Client: The site on this bacterial STAS domain-containing protein mixes nonpolar, mostly helical surface with acidic and basic side chains. How can an antibody Fv cover the greasy parts while satisfying the charges?

Target: MQKYQLPHHLTFNNIKVVYQEVVALIHQGDALEISFDYIDTPNTLCSAFILACIKVSKAHHKKIFFVHVPKGVFVLLEHQDLISVVEGYCS

Starting Fv: VH: EVQLVESGGGLVQPDGSLRLSCAVSGYTFYKLRYPNWIRQTPGKGLEWVASVDYDGNTYYNPSVKGRITISRDGSKNTFYLQMNSLRAEDTAVYYCAKSFNYKGLSYIHVWGQGTLVTVSS VL: DIQLTQSPSSLSASVGDRVTITCRASKSLSYDGYNSLNWYQQKPGRAPKLLIYAASYLKSGVPSRFSGSGSGTDFTLTISSLQPEDFATYYCQQSYDYPYTFGQGTKVEIK

In silico complex, binder last:
Amino acid sequence: MQKYQLPHHLTFNNIKVVYQEVVALIHQGDALEISFDYIDTPNTLCSAFILACIKVSKAHHKKIFFVHVPKGVFVLLEHQDLISVVEGYCS
Amino acid sequence: EVQLVESGGGLVQPDGSLRLSCAVSGYTFYKLRYPNWIRQTPGKGLEWVASVDYDGNTYYNPSVKGRITISRDGSKNTFYLQMNSLRAEDTAVYYCAKSFNYKGLSYIHVWGQGTLVTVSS
Amino acid sequence: DIQLTQSPSSLSASVGDRVTITCRASKSLSYDGYNSLNWYQQKPGRAPKLLIYAASYLKSGVPSRFSGSGSGTDFTLTISSLQPEDFATYYCQQSYDYPYTFGQGTKVEIK
Repeated sequence: MQKYQLPHHLTFNNIKVVYQEVVALIHQGDALEISFDYIDTPNTLCSAFILACIKVSKAHHKKIFFVHVPKGVFVLLEHQDLISVVEGYCS
Repeated sequence: EVQLVESGGGLVQPDGSLRLSCAVSGYTFYKLRYPNWIRQTPGKGLEWVASVDYDGNTYYNPSVKGRITISRDGSKNTFYLQMNSLRAEDTAVYYCAKSFNYKGLSYIHVWGQGTLVTVSS
Repeated sequence: DIQLTQSPSSLSASVGDRVTITCRASKSLSYDGYNSLNWYQQKPGRAPKLLIYAASYLKSGVPSRFSGSGSGTDFTLTISSLQPEDFATYYCQQSYDYPYTFGQGTKVEIK
């Protein structure tokens, strides 16, 4: 299983490159693990990023997992009514 | 949107058995996360009965241990409550429910409508 | 088992009143910056509905007149301006340890 480590912050300046790197890894293998271990201040880009990655992985029949997701990201997802969509991909 | 619908409630004799079902719709992941059963007695007390965690471990309220089993259909989003050796105190409205659980962040965010189980004395 | 004690057991209030319900836990519910204490509303003949999770976070779609506060062992649900549709029974619930437990409920009646 391939692994990808997110930077400490997702920002408008870096999100395109981060997403492009993740998509490339999704296409390379059968499964990808994405670590939030360094994310210290969750924002709405975190929830948007998770949803975008799920969409790409489903479209290409690839497995994706998010690990060490901060609880604050789930608070944002609950506000958007997206817990049931996302929770299955998190461990 | 996730919806839960209970079935299988009704009148049962003491020491009888009953199986409740919970049908799940609107959930897109292949395995429902954290199914629960919660019951409410005619005195309006809410009591958590049973749940299944992510790894498939089952948990029970001590008040029902040994008589009640939660299970799920491995290929469908359906889960069950098997109730054996029923007693008058098991008379309640039974709700199936779904919780969110993540490293101590935990709450019940989806509830079914409830099904009444009456154990005749 | 963690015991939850609600106060009061019942109350009567007028539309527009500020209503405060307390929940005391027999042990701290604090873990990793969050409190595992939730609030539910139940109207007669209906299933409970989540209002507040993790002590203070409002469930999506719940009116902003509802708020939760507290930490550790002492928690409060507040309705800032009671509306006719708020006539219900309110329950606190802990998910810190198994078995999960509920408070005995607080019935809010409109005068």

Consultant: Every structure and binding outcome here is predicted rather than measured. Numbering is sequential along each chain; binder residues carry VH or VL, and unprefixed residues are the target's.

Client: What does VH P35L do?

Consultant: The modelled interaction gets much weaker, with no reliable placement of the Fv. This CDR-H1 proline has no lasting target contact, so its role may be structural.

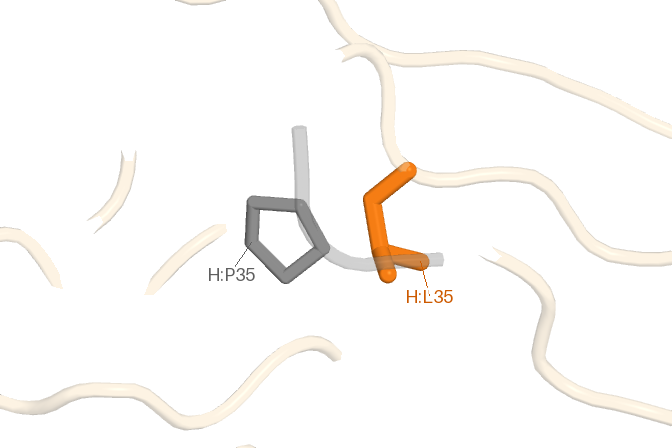
VH P35L, with the old side chain gray and the new orange; target residues, otherwise blue, are too distant to appear. The close-ups each come from a single predicted structure, whose polar contacts are dashed; the text counts only contacts that most of the models share.

Client: And VH K98I and S99Y with VL Y57W and S60Q?

Consultant: The modelled interaction is far weaker, and the pose uncertain. In the baseline, VH K98 forms a salt bridge with E87, VL Y57 rests against V75 and VL S60 against H79, while VH S99 has no regular partner. Losing the charge pair may hurt, but no substitution is isolated.

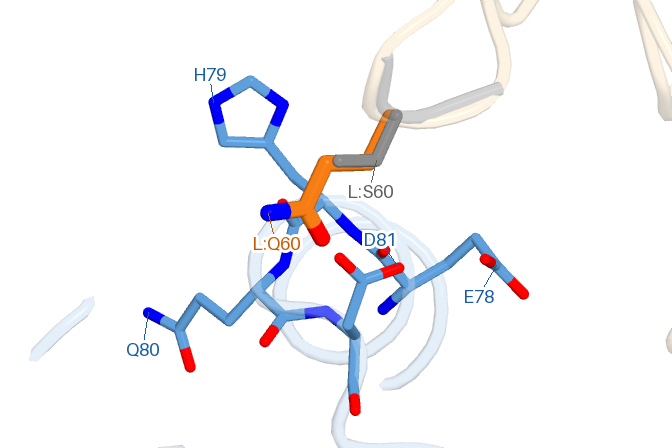
VL S60Q, overlaid on the baseline pose near E78, H79 and D81.

Client: What about VH S99A and H109D with VL S30D and Y34F?

Consultant: Predicted strength is about unchanged, so the baseline stays. VH A99 grazes E87, VH D109 retains little contact with I83, VL F34 still meets K71, and VL D30 stays unengaged. Hydrogen bonding to E78 shifts from VH Y107 to VL Y53 and VL S60, while VL D32 loses its salt bridge to K71. Gains and losses may cancel.

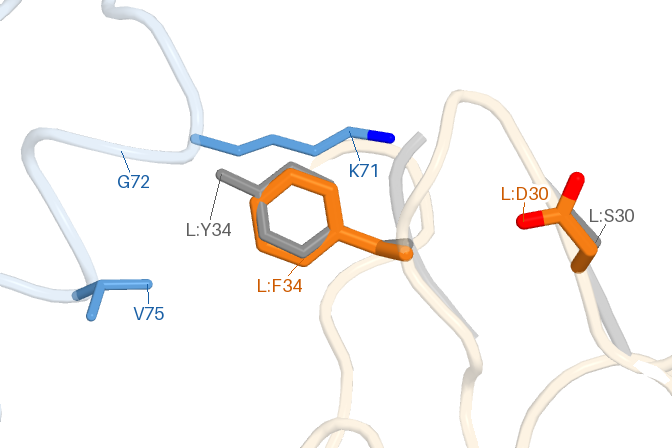
VL Y34F and S30D, with K71, G72 and V75.

Client: How does VH R33Q fare?

Consultant: It weakens the modelled interaction. Arginine hydrogen-bonds to the backbone of E87. Glutamine also bonds to E87, but that residue loses its VH K98 salt bridge and VH Y27 hydrogen bond, which probably outweighs some new packing nearby.

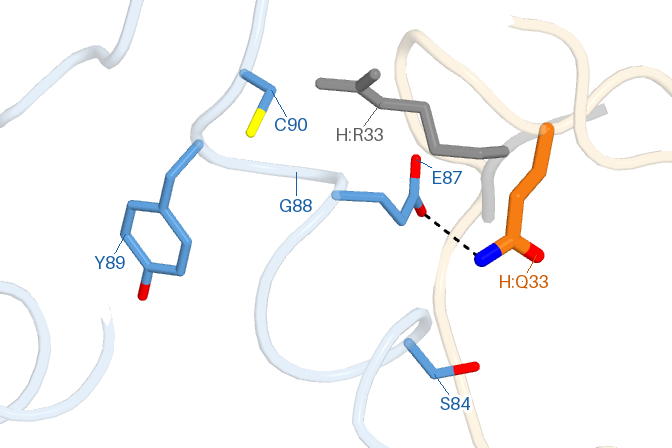
VH R33Q, with S84, E87 and G88.

Client: And VH F29S?

Consultant: The modelled interaction holds about level, and the baseline stands. Phenylalanine lies against G88; serine keeps that contact, reaches Y89 and hydrogen-bonds to the backbone of S84, V85 and G88. Those bonds may only offset the lost nonpolar surface.

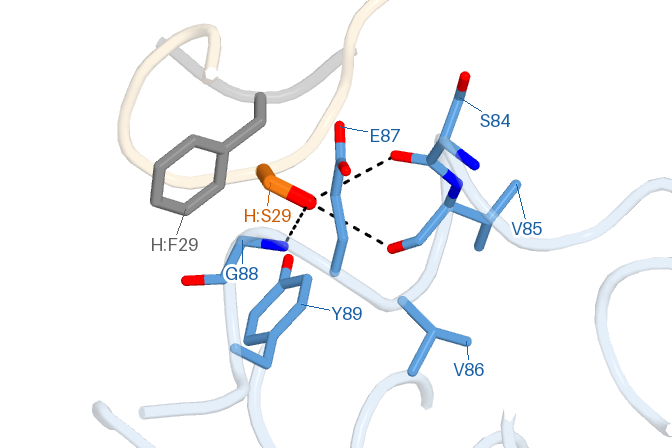
VH F29S, with S84, V85, G88 and Y89.

Client: What happens with VH K98L, S99K, Y102R and Y107K?

Consultant: A much weaker modelled interaction results, without a dependable pose. The design removes the lysine paired with E87, the tyrosine bonded to E78, and VH Y102, which lies across V69, K71 and F74. Flexible cations probably replace those rings poorly, though the blame cannot be divided.

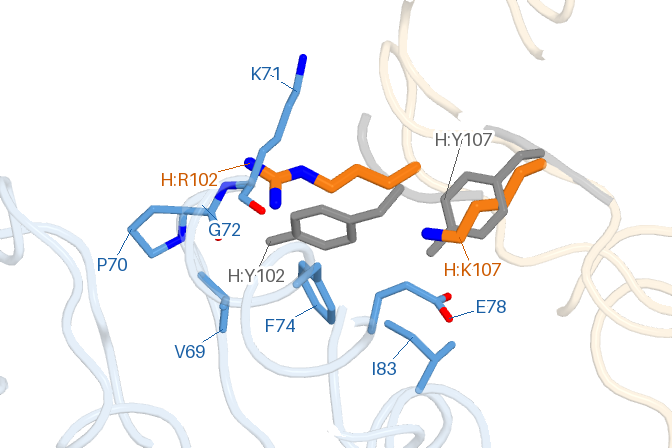
VH Y102R and Y107K, overlaid on the baseline pose near V69, K71, F74 and E78.

Client: And VH R33F, F100K and Y102L with VL Y34W?

Consultant: The modelled interaction weakens sharply, and no convincing arrangement emerges. In the baseline, VH F100 covers F74 and I83, where lysine would plausibly bury a charge. The side chains bonding to the backbones of E87 and V69 also go, and the ring beside K71 grows, so several causes are possible.

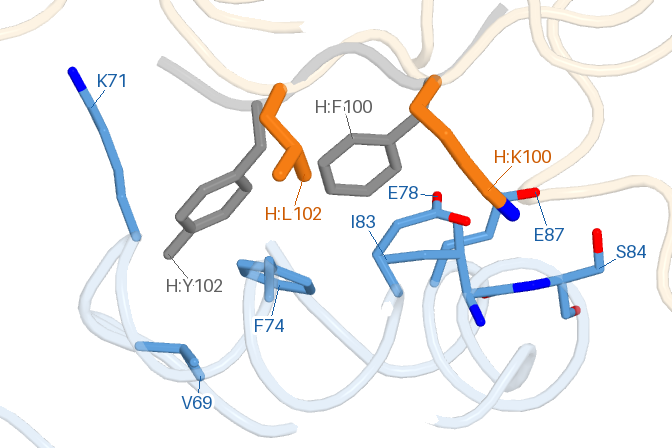
VH Y102L and F100K, overlaid on the baseline pose near V69, F74 and I83.

Client: What of VH F29L, F100Y, L105Y and H109Y?

Consultant: This design's modelled interaction is much weaker, its pose unresolved. Tyrosines replace VH F100 and VH H109, both against I83, and VH L105, which skims K71 and F74. Extra bulk and hydroxyls may crowd that patch, although the change beside G88 could contribute.

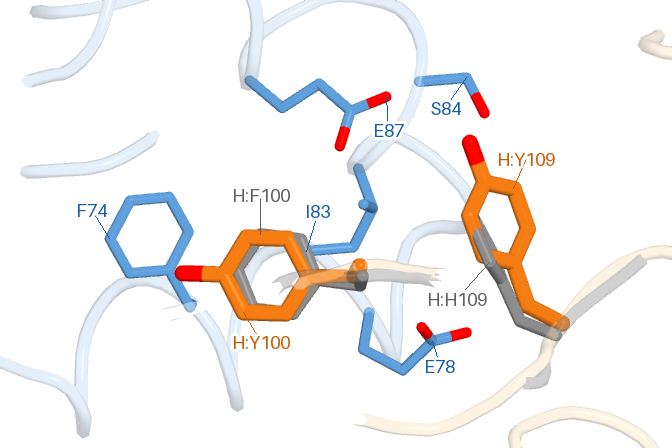
VH F100Y and H109Y, overlaid on the baseline pose near F74 and I83.

Client: How about VH F100S, Y102F, L105N and Y107F?

Consultant: The modelled interaction again gets far weaker, leaving no trustworthy pose. Serine and asparagine offer less nonpolar surface near F74, and the phenylalanines lack hydroxyls for bonding to E78 and the V69 backbone. Either kind of loss could matter.

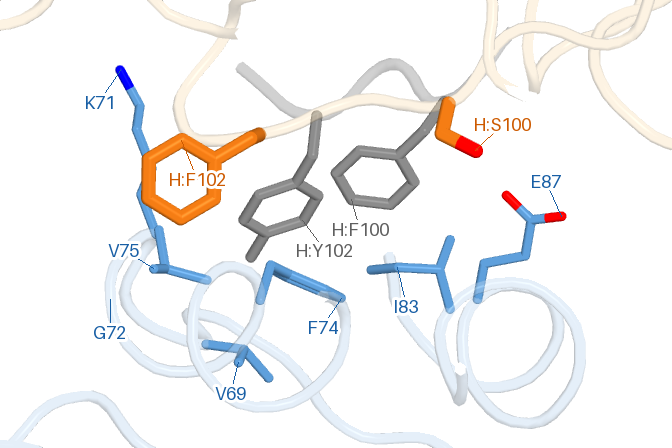
VH Y102F and F100S, overlaid on the baseline pose near V69, F74 and I83.

Client: And VH K98M, S99T and Y107F with VL D32G?

Consultant: Together they make the modelled interaction much weaker and the placement doubtful. They remove the charges pairing with E87 and K71, plus the hydroxyl facing E78. That suggests polar partners matter, without showing which matters most.

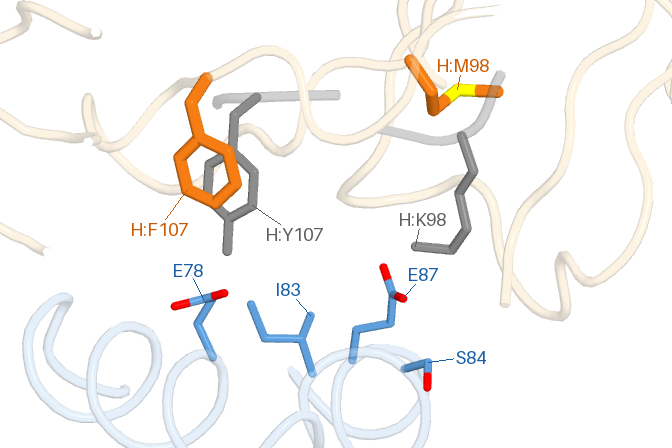
VH Y107F and K98M, with E78, I83 and E87.

Client: What about VH F29I and S99A with VL Y31D and Y34F?

Consultant: The modelled interaction gets stronger, and this design becomes the baseline. VH I29 still meets G88 and VL F34 still meets K71. VH A99 brushes E87, while VL D31, like the tyrosine before it, only skims K71. E78 exchanges VH Y107 for hydrogen bonds with VL Y53 and VL S60.

The earlier design sharing VH S99A and VL Y34F shows that exchange without a gain. The difference may lie in the isoleucine, the placement of negative charge near K71, or keeping VH H109 and the VL D32 salt bridge.

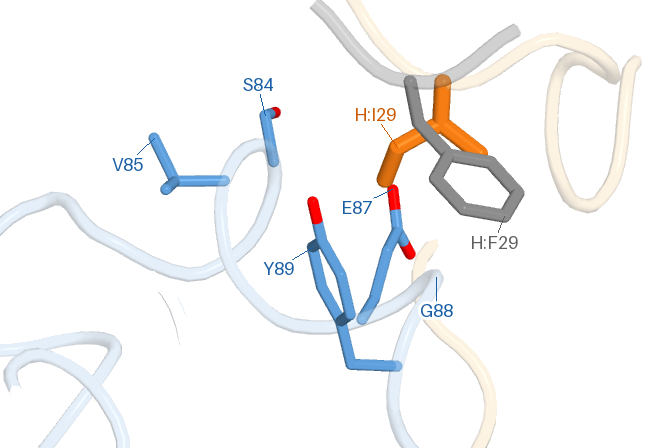
VH F29I, with V85, E87 and G88.

Client: What does VH Y27W do?

Consultant: It leaves the modelled interaction far weaker than the new baseline. Tyrosine sits against S84 and E87 and hydrogen-bonds to the latter; tryptophan hardly reaches S84. The larger ring apparently cannot reproduce that fit, and the VL Y53 bond to E78 also disappears.

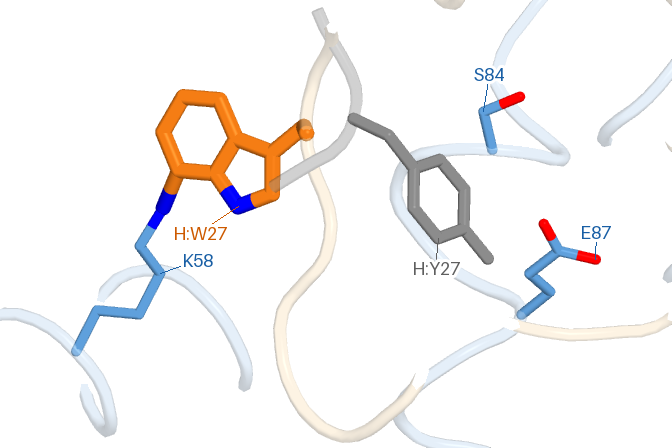
VH Y27W, with K58, S84 and E87.

Client: And VH Y54A?

Consultant: The modelled interaction strengthens, so this substitution joins the baseline. Neither residue at this CDR-H2 position consistently touches the target, and VH R33 loses a hydrogen bond to the G88 backbone. The contacts do not explain the gain.

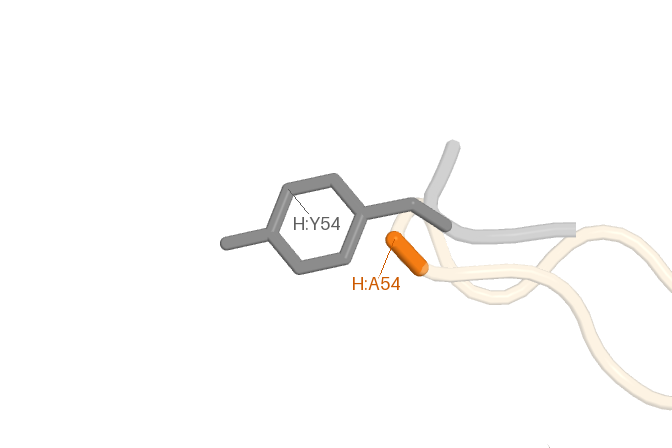
VH Y54A, with no target residue near enough to draw.

Client: How does VH K103P fare?

Consultant: A weaker modelled interaction follows. The lysine hydrogen-bonds to K71 through its own backbone, whereas proline makes only glancing contact. Proline lacks an amide hydrogen and restricts loop shape, which may also explain why VH Y102 stops packing against V69.

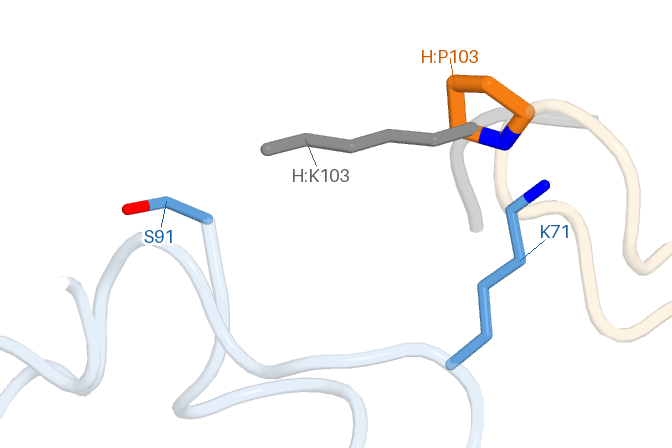
VH K103P, with K71 and S91.

Client: And VH R33Q on this baseline?

Consultant: Here too the modelled interaction gets weaker. Arginine rests against E87 and G88; glutamine hydrogen-bonds to S84 and E87, but the VH K98 salt bridge vanishes again, and VH H109 leaves I83. Added hydrogen bonds seem a poor trade for that charge pair.

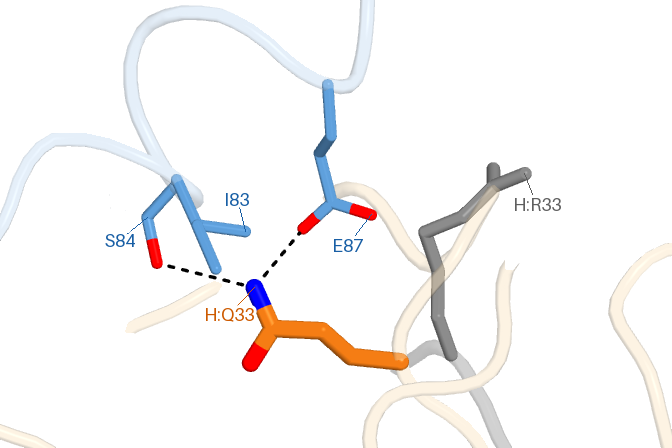
VH R33Q, with the baseline overlaid on the new pose near I83, S84 and E87.

Client: Which design is best overall?

Consultant: The one carrying VH F29I, Y54A and S99A with VL Y31D and Y34F. Its modelled interaction is much stronger than the start's, with moderate confidence in the interface.

Final Fv: VH: EVQLVESGGGLVQPDGSLRLSCAVSGYTIYKLRYPNWIRQTPGKGLEWVASVDADGNTYYNPSVKGRITISRDGSKNTFYLQMNSLRAEDTAVYYCAKAFNYKGLSYIHVWGQGTLVTVSS VL: DIQLTQSPSSLSASVGDRVTITCRASKSLSDDGFNSLNWYQQKPGRAPKLLIYAASYLKSGVPSRFSGSGSGTDFTLTISSLQPEDFATYYCQQSYDYPYTFGQGTKVEIK

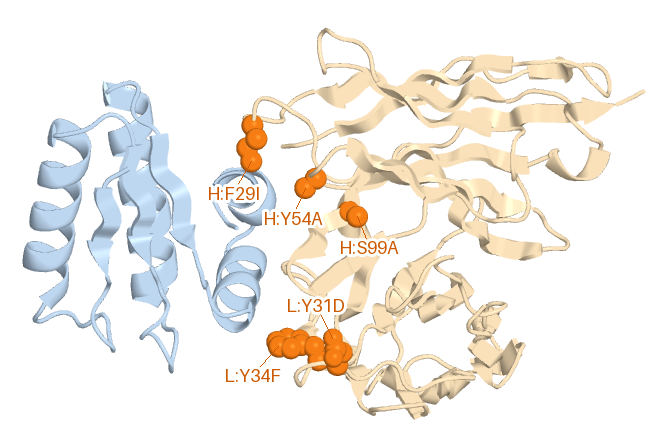
The final complex, with the target pale blue, the binder pale orange and changed side chains as orange spheres.

Client: So what does this target want?

Consultant: The predictions favor a nonpolar center with matched charges around it. Keep aromatic VH F100 and VH Y102 on F74, with the tyrosine bonding to the V69 backbone, plus VH H109 on I83 and VL Y57 on V75. Give E87 the positive VH K98, the hydroxyl of VH Y27 and packing from VH R33. Give E78 the positive VL K59 and hydrogen bonds from VL Y53 and VL S60. K71 suits acidic VL D32, a ring at VL 34 and the backbone of VH K103.

VH 29 tolerates varied side chains, and alanine is favored over tyrosine at VH 54. The predictions argue against VH Y27W, R33Q, P35L and K103P individually, and against combinations that strip the salt bridges or put charged or polar groups on the nonpolar center.